The surface this nanobody covers is rich in aspartate and glutamate and spans helices and a short, largely nonpolar loop. It belongs to a YdeI/OmpD-associated family protein from Actinomycetes, of which the sequence here may be a single domain.

Target: VAVARESGMWTLMDDVEDCVVPDDLAAAFDRFPGARDHWESWSASAQKLILTWIVLAKRPETRATRVTTTAEKAARGEKSQ

Starting nanobody: QVQLVESGGGSVQAGGSLRLSCAASGSTSSIKSMGWFRQAPGKEREGVAALYTRSGRTYYANSVKGRFTVSLDNAKNTVYLQMNSLKPEDTALYYCAASRYNTGRRFLREYYAYWGQGTQVTVSA

In silico complex, binder last:
């Protein structure tokens, strides 16, 4: 179990390194017009910082808030982190 | 901004092989993923293979897994699709696509902003 959780964290960080937008964040971008275009204009480092913040949320409610905040601010051209 | 040009299509007998190429030019440093799609007559365009350009991780539709291999030559800004053990049902117009945006939705065509003109692959029984 501990090994599986560690393996899962390495996979999540591989996705962060590829700047993979998780499905919930992708759905949030669809709800806030302009968010995806701004996100696409940002550096890989900026995207990775935000994605790390999202994946490190321990509680589902915290993650949902971080996802919504990210998309809402992105629509205004602002970084959530 | 990004232009994609496919090549390598043609006619081949069932069981044969073809290698498609897709050369990218323009603002290629912005490309985070590339994929291959295909469209047979009367059917919707469907995803075939994709990769993330940073890591090289690859993904395949179930219908081609084990037969097709996608790869990237970063020095040439060119993605390849090696197609082995071809079947008549692989007959289609094959498109290269690129995105500045990565998701797990690698086979949804609306996720890709840049498209080539396509190269025809015809597999005879």
């Amino acid at each position: 179990v501990a090994v599986a959780r560690e393996s899962g964290m390495w996979t999540l960080m591989d996705d962060v390194e590829d700047c993979v937008v998780p499905d919930d964040l992708a759905a949030a971008f669809d709800r806030f017009p302009g968010a995806r275009d701004h996100w696409e204009s940002w550096s890989a480092s900026a995207q990775k910082l935000i994605l790390t913040w999202i994946v490190l949320a321990k509680r589902p409610e915290t993650r949902a808030t971080r996802v919504t905040t990210t998309a809402e601010k992105a629509a205004r051209g602002e970084k959530s982190q | 901004q990004v232009q994609l040009v496919e090549s390598g299509g043609g006619s081949v007998q069932a069981g044969g092989s073809l290698r498609l190429s897709c050369a990218a030019s323009g603002s290629t440093s912005s490309i985070k993923s590339m994929g291959w799609f295909r469209q047979a007559p009367g059917k919707e365009r469907e995803g075939v293979a994709a990769l993330y350009t940073r890591s090289g991780r690859t993904y395949y539709a179930n219908s081609v897994k084990g037969r097709f291999t996608v790869s990237l030559d970063n020095a040439k800004n060119t993605v390849y699709l090696q197609m082995n053990s071809l079947k008549p049902e692989d007959t289609a117009l094959y498109y290269c696509a690129a995105s500045r945006y990565n998701t797990g939705r690698r086979f949804l065509r609306e996720y890709y902003a840049y498209w080539g003109q396509g190269t025809q692959v015809t597999v005879s029984a």

Residues are numbered sequentially along each chain, not by an antibody scheme. Every structure and binding effect here comes from computation, with nothing measured. Each round mutates the reference, the best design so far, and mutations are always in the binder.

Problem: Y101 in CDR3 packs against target V21, F29, R36, W39 and E40. What does Y101R do?

Solution: Predicted binding is much weaker, and no reliable pose emerges. Arginine might suit an acidic target, but this partly nonpolar pocket probably disfavors its charge, especially beside target R36.

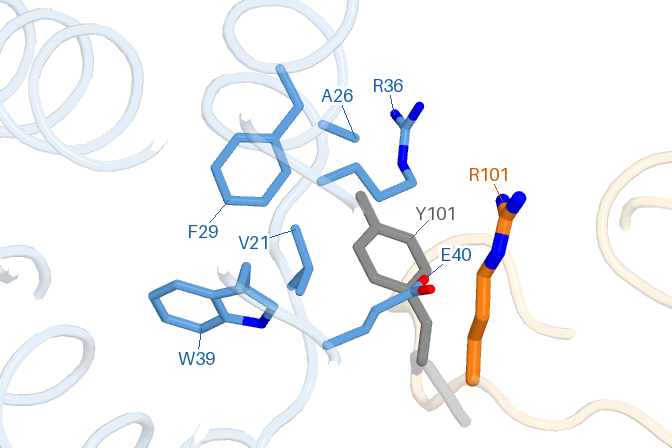
Y101R with target V21, F29, R36, W39 and E40, showing the old side chain in gray, the new in orange and the target's residues in blue. Throughout, dashed lines are the polar contacts of just the one model drawn; a bond that most other predictions lack is treated as absent in the text.

Problem: Y52 in CDR2 rests on target D18 and V20, and S99 in CDR3 grazes target R36. How do Y52E and S99A fare together?

Solution: The pair makes a far poorer predicted binder, with no settled placement. A carboxylate near target D18 is a plausible cause, though neither mutation is tested alone.

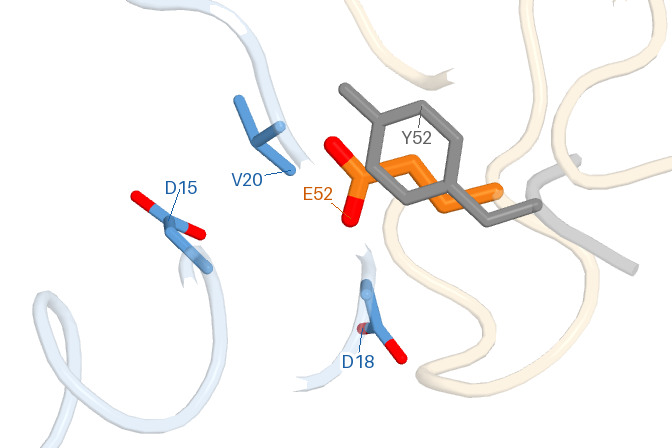
Y52E with target D15, D18 and V20.

Problem: S33 in CDR1 has no lasting target contact. What if S33E accompanies S99A, at the serine brushing target R36?

Solution: Predicted binding is far weaker, and the pose is uncertain. Added negative charge may be unwelcome, but the contacts offer no explanation, and S99A could contribute.

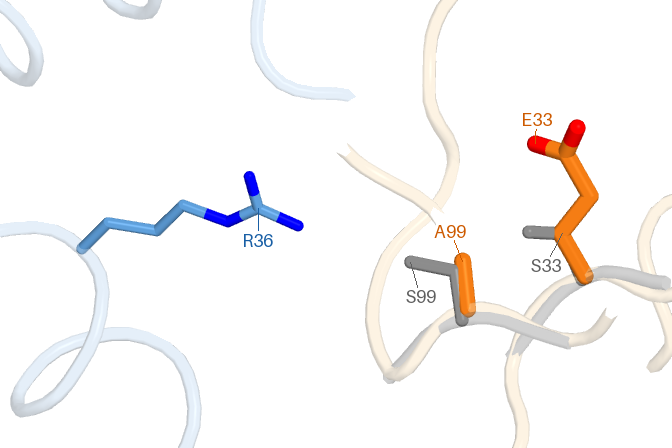
S99A and S33E, laid onto the earlier design's pose, with target R36.

Problem: Y101 lies among target V21, F29, R36, W39 and E40. What happens with Y101W?

Solution: This is a better predicted binder and becomes the reference. W101 keeps target V21, R36 and E40 and reaches A26, while F29 and W39 drop out. The larger ring may fit the pocket more snugly.

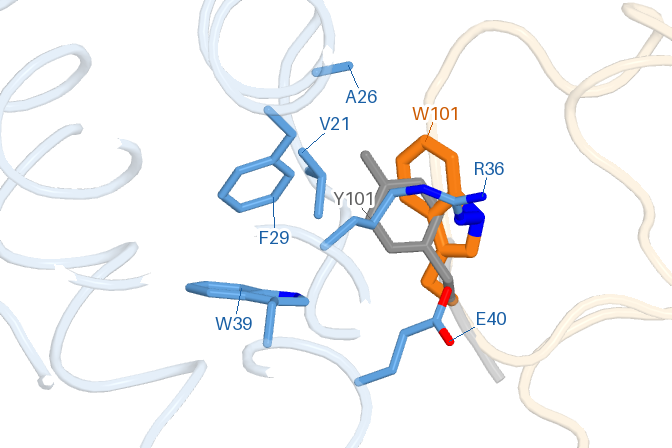
Y101W with target V21, A26, F29, R36, W39 and E40.

Problem: T103 in CDR3 lightly touches target V20, V21 and D23. What is the effect of T103S?

Solution: Predicted binding is weaker. S103 still skims both valines, while binder R105 trades its salt bridge with target D23 for one with D30. Threonine's methyl group may help position the loop.

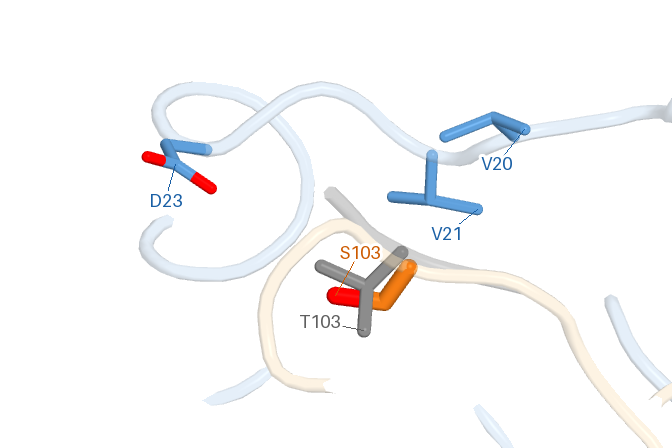
T103S with target V20, V21 and D23.

Problem: N102 in CDR3 hydrogen-bonds to the backbone of target D18, packs on V20 and pairs backbone to backbone with V21. How does N102T compare?

Solution: It is a poorer predicted binder. T102 retains all these interactions, and binder W101 even gains target F29, so the contacts leave the result unexplained.

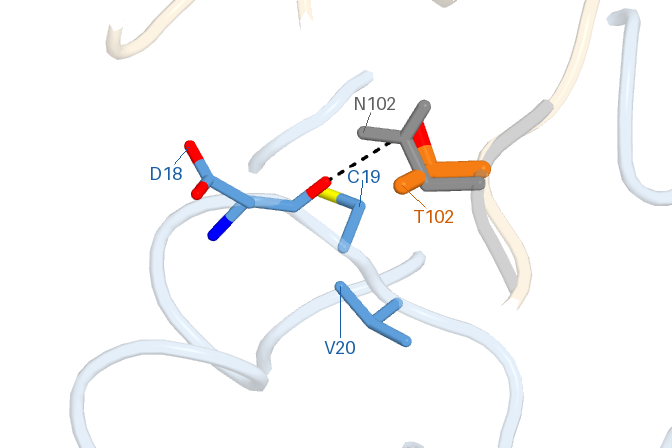
N102T with target D18, C19 and V20.

Problem: Y52 lies against target D18 and V20, and R100 in CDR3 forms a salt bridge with target E40. What follows from Y52F with R100H?

Solution: Predicted binding is much weaker. F52 packs as tyrosine did, while H100 touches target E40 without a salt bridge. Binder R54 also loses its bridge to target E17. Lost charge pairing is a likely cause, though the missing tyrosine hydroxyl may matter too.

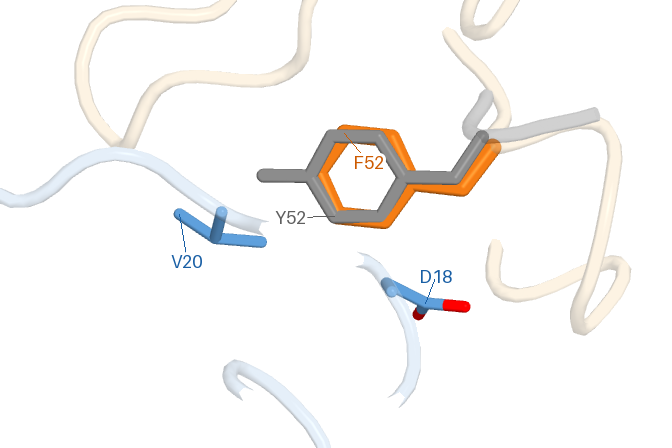
Y52F with target D18 and V20.

Problem: In CDR2, S55 hydrogen-bonds to target D18, while R57 bonds to the backbone of target D14 and forms salt bridges with D15 and D18. What do S55T and R57K do?

Solution: The result is a much poorer predicted binder that cannot be placed with confidence. Lysine keeps the charge but may be unable to span these partners as arginine's broad guanidinium does. Threonine could also crowd the site.

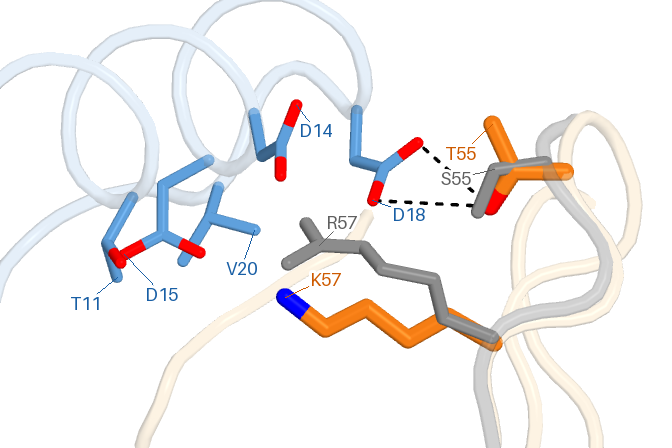
R57K and S55T with target T11, D14, D15, D18 and V20.

Problem: R57 engages target D14, D15 and D18, and W101 sits against target V21, A26, R36 and E40. What about R57K with W101Y?

Solution: Predicted binding is far weaker, with no dependable pose. This variant is simply the starting design plus R57K. Since that design has a pose, the loss points to lysine and suggests that charge alone is insufficient at 57.

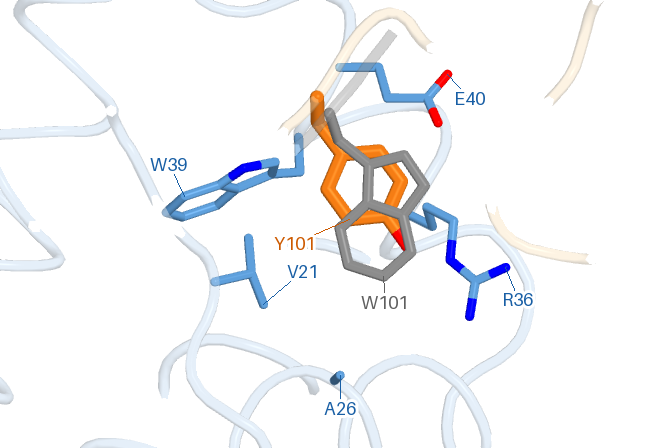
W101Y with target V21, A26, R36, W39 and E40.

Problem: L108 in CDR3 makes no persistent contact with the target. What does L108R change?

Solution: The nanobody becomes a far poorer predicted binder, without a clear pose. Target contacts cannot account for this; leucine may support the fold of CDR3 itself.

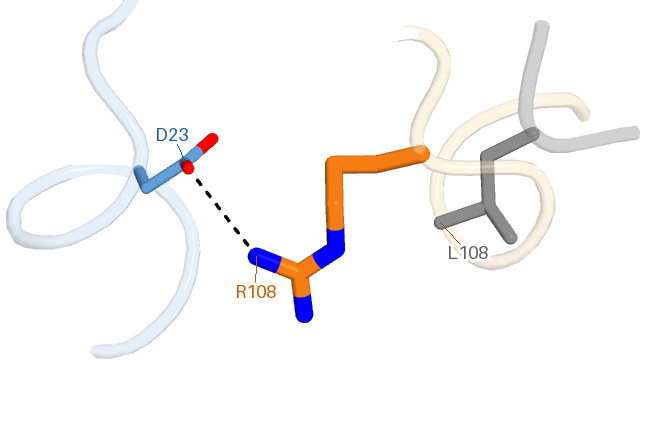
L108R with target D23.

Problem: S99 now has no steady target contact, and G104 in CDR3 just brushes target V20 and V21. How do S99A and G104E fare?

Solution: Predicted binding is much stronger, and both mutations join Y101W in the reference. A99 stays clear of the target. E104 pairs backbones with target V21, packs on P22 and hydrogen-bonds to the backbone of D23, despite a like charge nearby at D15. Binder T103 gains a bond to the target V21 backbone, and binder W101 and R105 pick up target F29 and A26, respectively. A better-seated CDR3 probably explains the gain, although the two mutations are not separated.

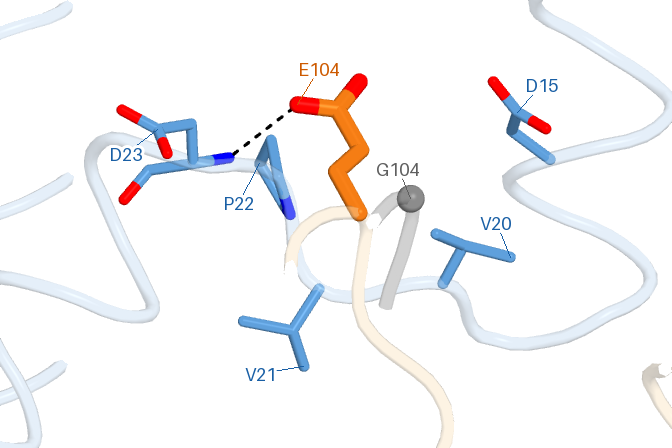
G104E with target D15, V20, V21, P22 and D23.

Problem: N102 holds target D18, V20 and V21, and E104 runs along target V21, P22 and D23. What comes of N102T with E104G?

Solution: Predicted binding is weaker. T102 keeps its predecessor's contacts and adds target C19. G104 retains the backbone bond to target V21 but loses P22 and D23. Those losses may matter, but N102T is already unfavorable alone, so glycine's share is unclear.

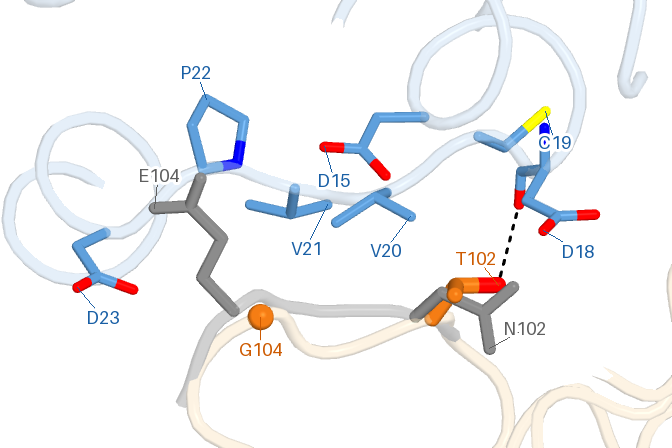
N102T and E104G with target D15, D18, C19, V20, V21, P22 and D23.

Problem: T103 bonds to the backbone of target V21, and Y111 in CDR3 packs on and hydrogen-bonds to target D30. What happens with T103S and Y111F?

Solution: Predicted binding is essentially unchanged, and the reference stays. S103 keeps the backbone bond, while F111 loses touch with the target, so the tyrosine's bond seems dispensable. Unlike before, serine at 103 brings no evident cost, perhaps because the loop is now better anchored or because Y111F offsets it.

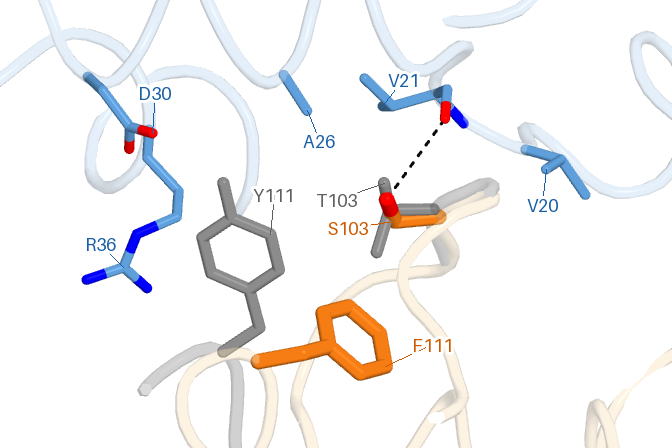
T103S and Y111F with target V20, V21, A26, D30 and R36.

Problem: W101 contacts target V21, A26, F29, R36 and E40. R105 in CDR3 packs on target D23, A26 and A27 and forms salt bridges with D23 and D30. What do W101E and R105I do?

Solution: They give a much poorer predicted binder with no trustworthy pose. Placing a carboxylate in the pocket and removing a positive charge from between aspartates could each be damaging.

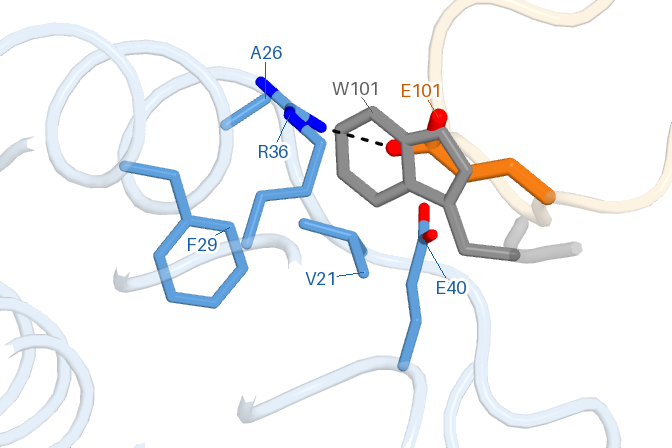
W101E with target V21, A26, F29, R36 and E40.

Problem: T103 hydrogen-bonds to the target V21 backbone. How does T103I compare?

Solution: Predicted binding is far weaker. I103 only skims target V20 and V21, and binder W101 loses target A26 and E40. Serine and threonine can both make the bond, so the missing hydroxyl, perhaps with the added bulk, probably unsettles the loop.

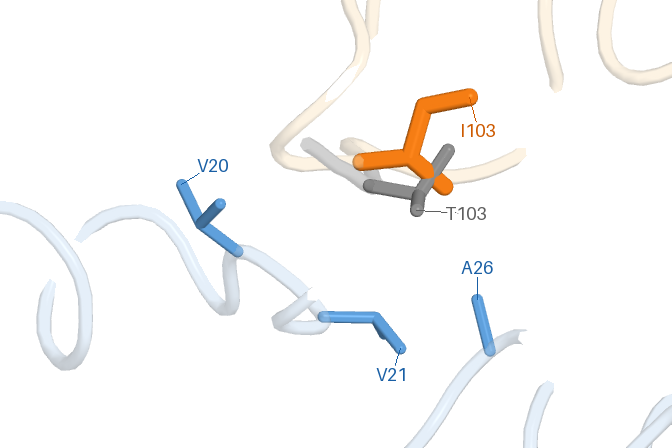
T103I with target V20, V21 and A26.

Problem: W101 occupies the pocket around target V21 and F29, and R105 bridges target D23 and D30. What is the effect of W101I with R105Y?

Solution: This variant is a poorer predicted binder. I101 packs on target V21, F29, R36, W39 and E40, while Y105 touches only D23 and forms no salt bridge. Either mutation could be costly, but the surviving pose suggests that the pocket accepts a nonpolar side chain more readily than a charged one.

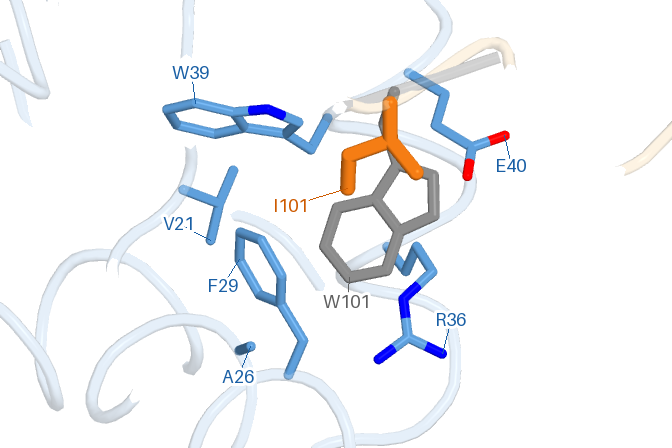
W101I with target V21, A26, F29, R36, W39 and E40.

Problem: S55 hydrogen-bonds to target D18, and Y111 to target D30. What follows from S55D and Y111R?

Solution: Predicted binding is much weaker, and the placement becomes doubtful. Repulsion between binder D55 and target D18 is a reasonable guess, though arginine at 111 could also interfere.

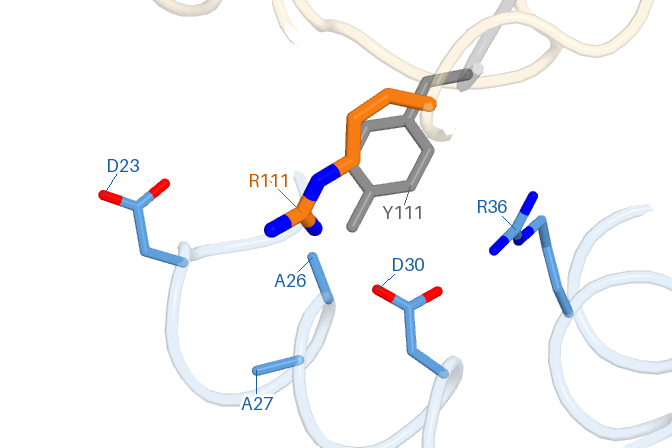
Y111R with target D23, A26, A27, D30 and R36.

Problem: R54 in CDR2 packs on target E17 and D18, bonding to the E17 backbone and forming a salt bridge with D18. What does R54S do?

Solution: It yields a poorer predicted binder. S54 manages only a hydrogen bond to target D18, so the cost probably reflects arginine's lost reach and charge.

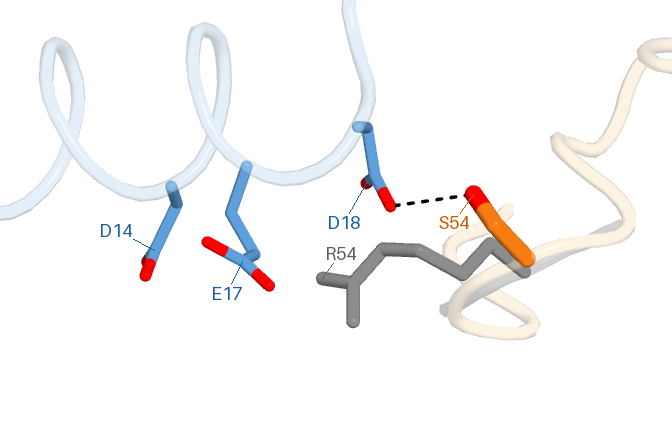
R54S with target D14, E17 and D18.

Problem: N102 bonds to the backbones of target D18 and V21 and rests on V20. How does N102D fare?

Solution: Predicted binding is far weaker, with no convincing pose. Aspartate has asparagine's shape, but its side chain cannot donate a hydrogen bond, as those of asparagine and threonine can. It also likely brings negative charge close to target D18.

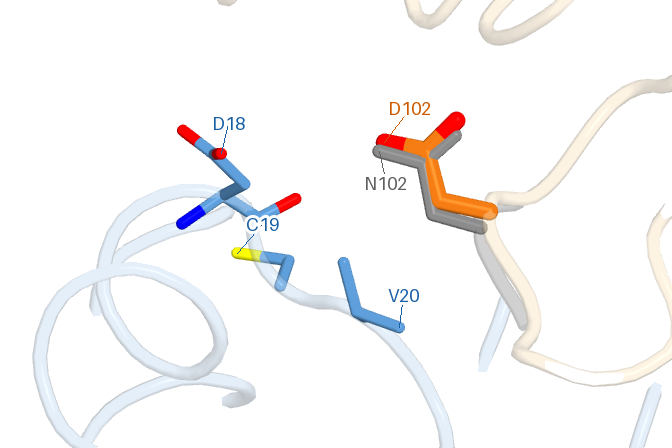
N102D with target D18, C19 and V20.

The best design carries S99A, Y101W and G104E. It is a far better predicted binder than the start, and its interface is modelled with confidence.

Final nanobody: QVQLVESGGGSVQAGGSLRLSCAASGSTSSIKSMGWFRQAPGKEREGVAALYTRSGRTYYANSVKGRFTVSLDNAKNTVYLQMNSLKPEDTALYYCAAARWNTERRFLREYYAYWGQGTQVTVSA

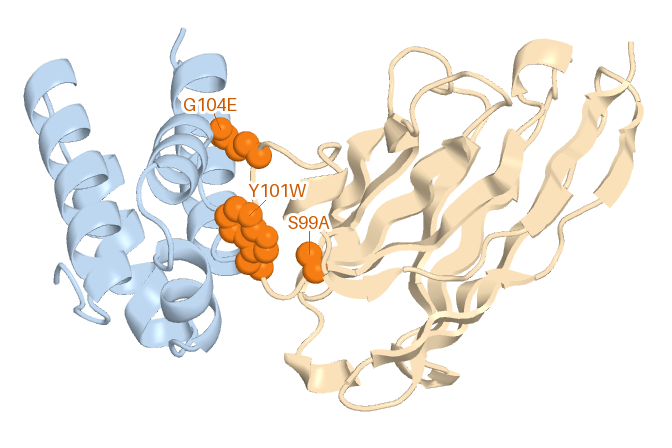
The whole final complex, with the target in pale blue, the binder in pale orange and the side chains that differ from the start as orange spheres.

The predictions favor a binder that pairs arginines with the target's acids and lays CDR3 along its short loop. In CDR2, that means R54 and R57 against target D14, D15, E17 and D18, with lysine a poor substitute at 57. Binder Y52 and S55 complete this patch, and binder R100 and R105 supply salt bridges to target E40, D23 and D30, although these four positions are only tested in paired mutations.

In CDR3, the predictions favor a large uncharged side chain at 101, with tryptophan the best tried, for the pocket around target V21, A26, F29, R36 and E40. They prefer asparagine at 102, a small hydroxyl-bearing residue at 103, and glutamate at 104 alongside alanine at 99, a combination that follows the target backbone from D18 to D23. The hydroxyl of binder Y111 appears optional.

They disfavor charge at 101, isoleucine at 103, arginine in place of binder L108 and new acids facing target D18. Charge has to be judged position by position: on this acidic target, adding an arginine can weaken predicted binding, and a well-placed glutamate is part of the best design.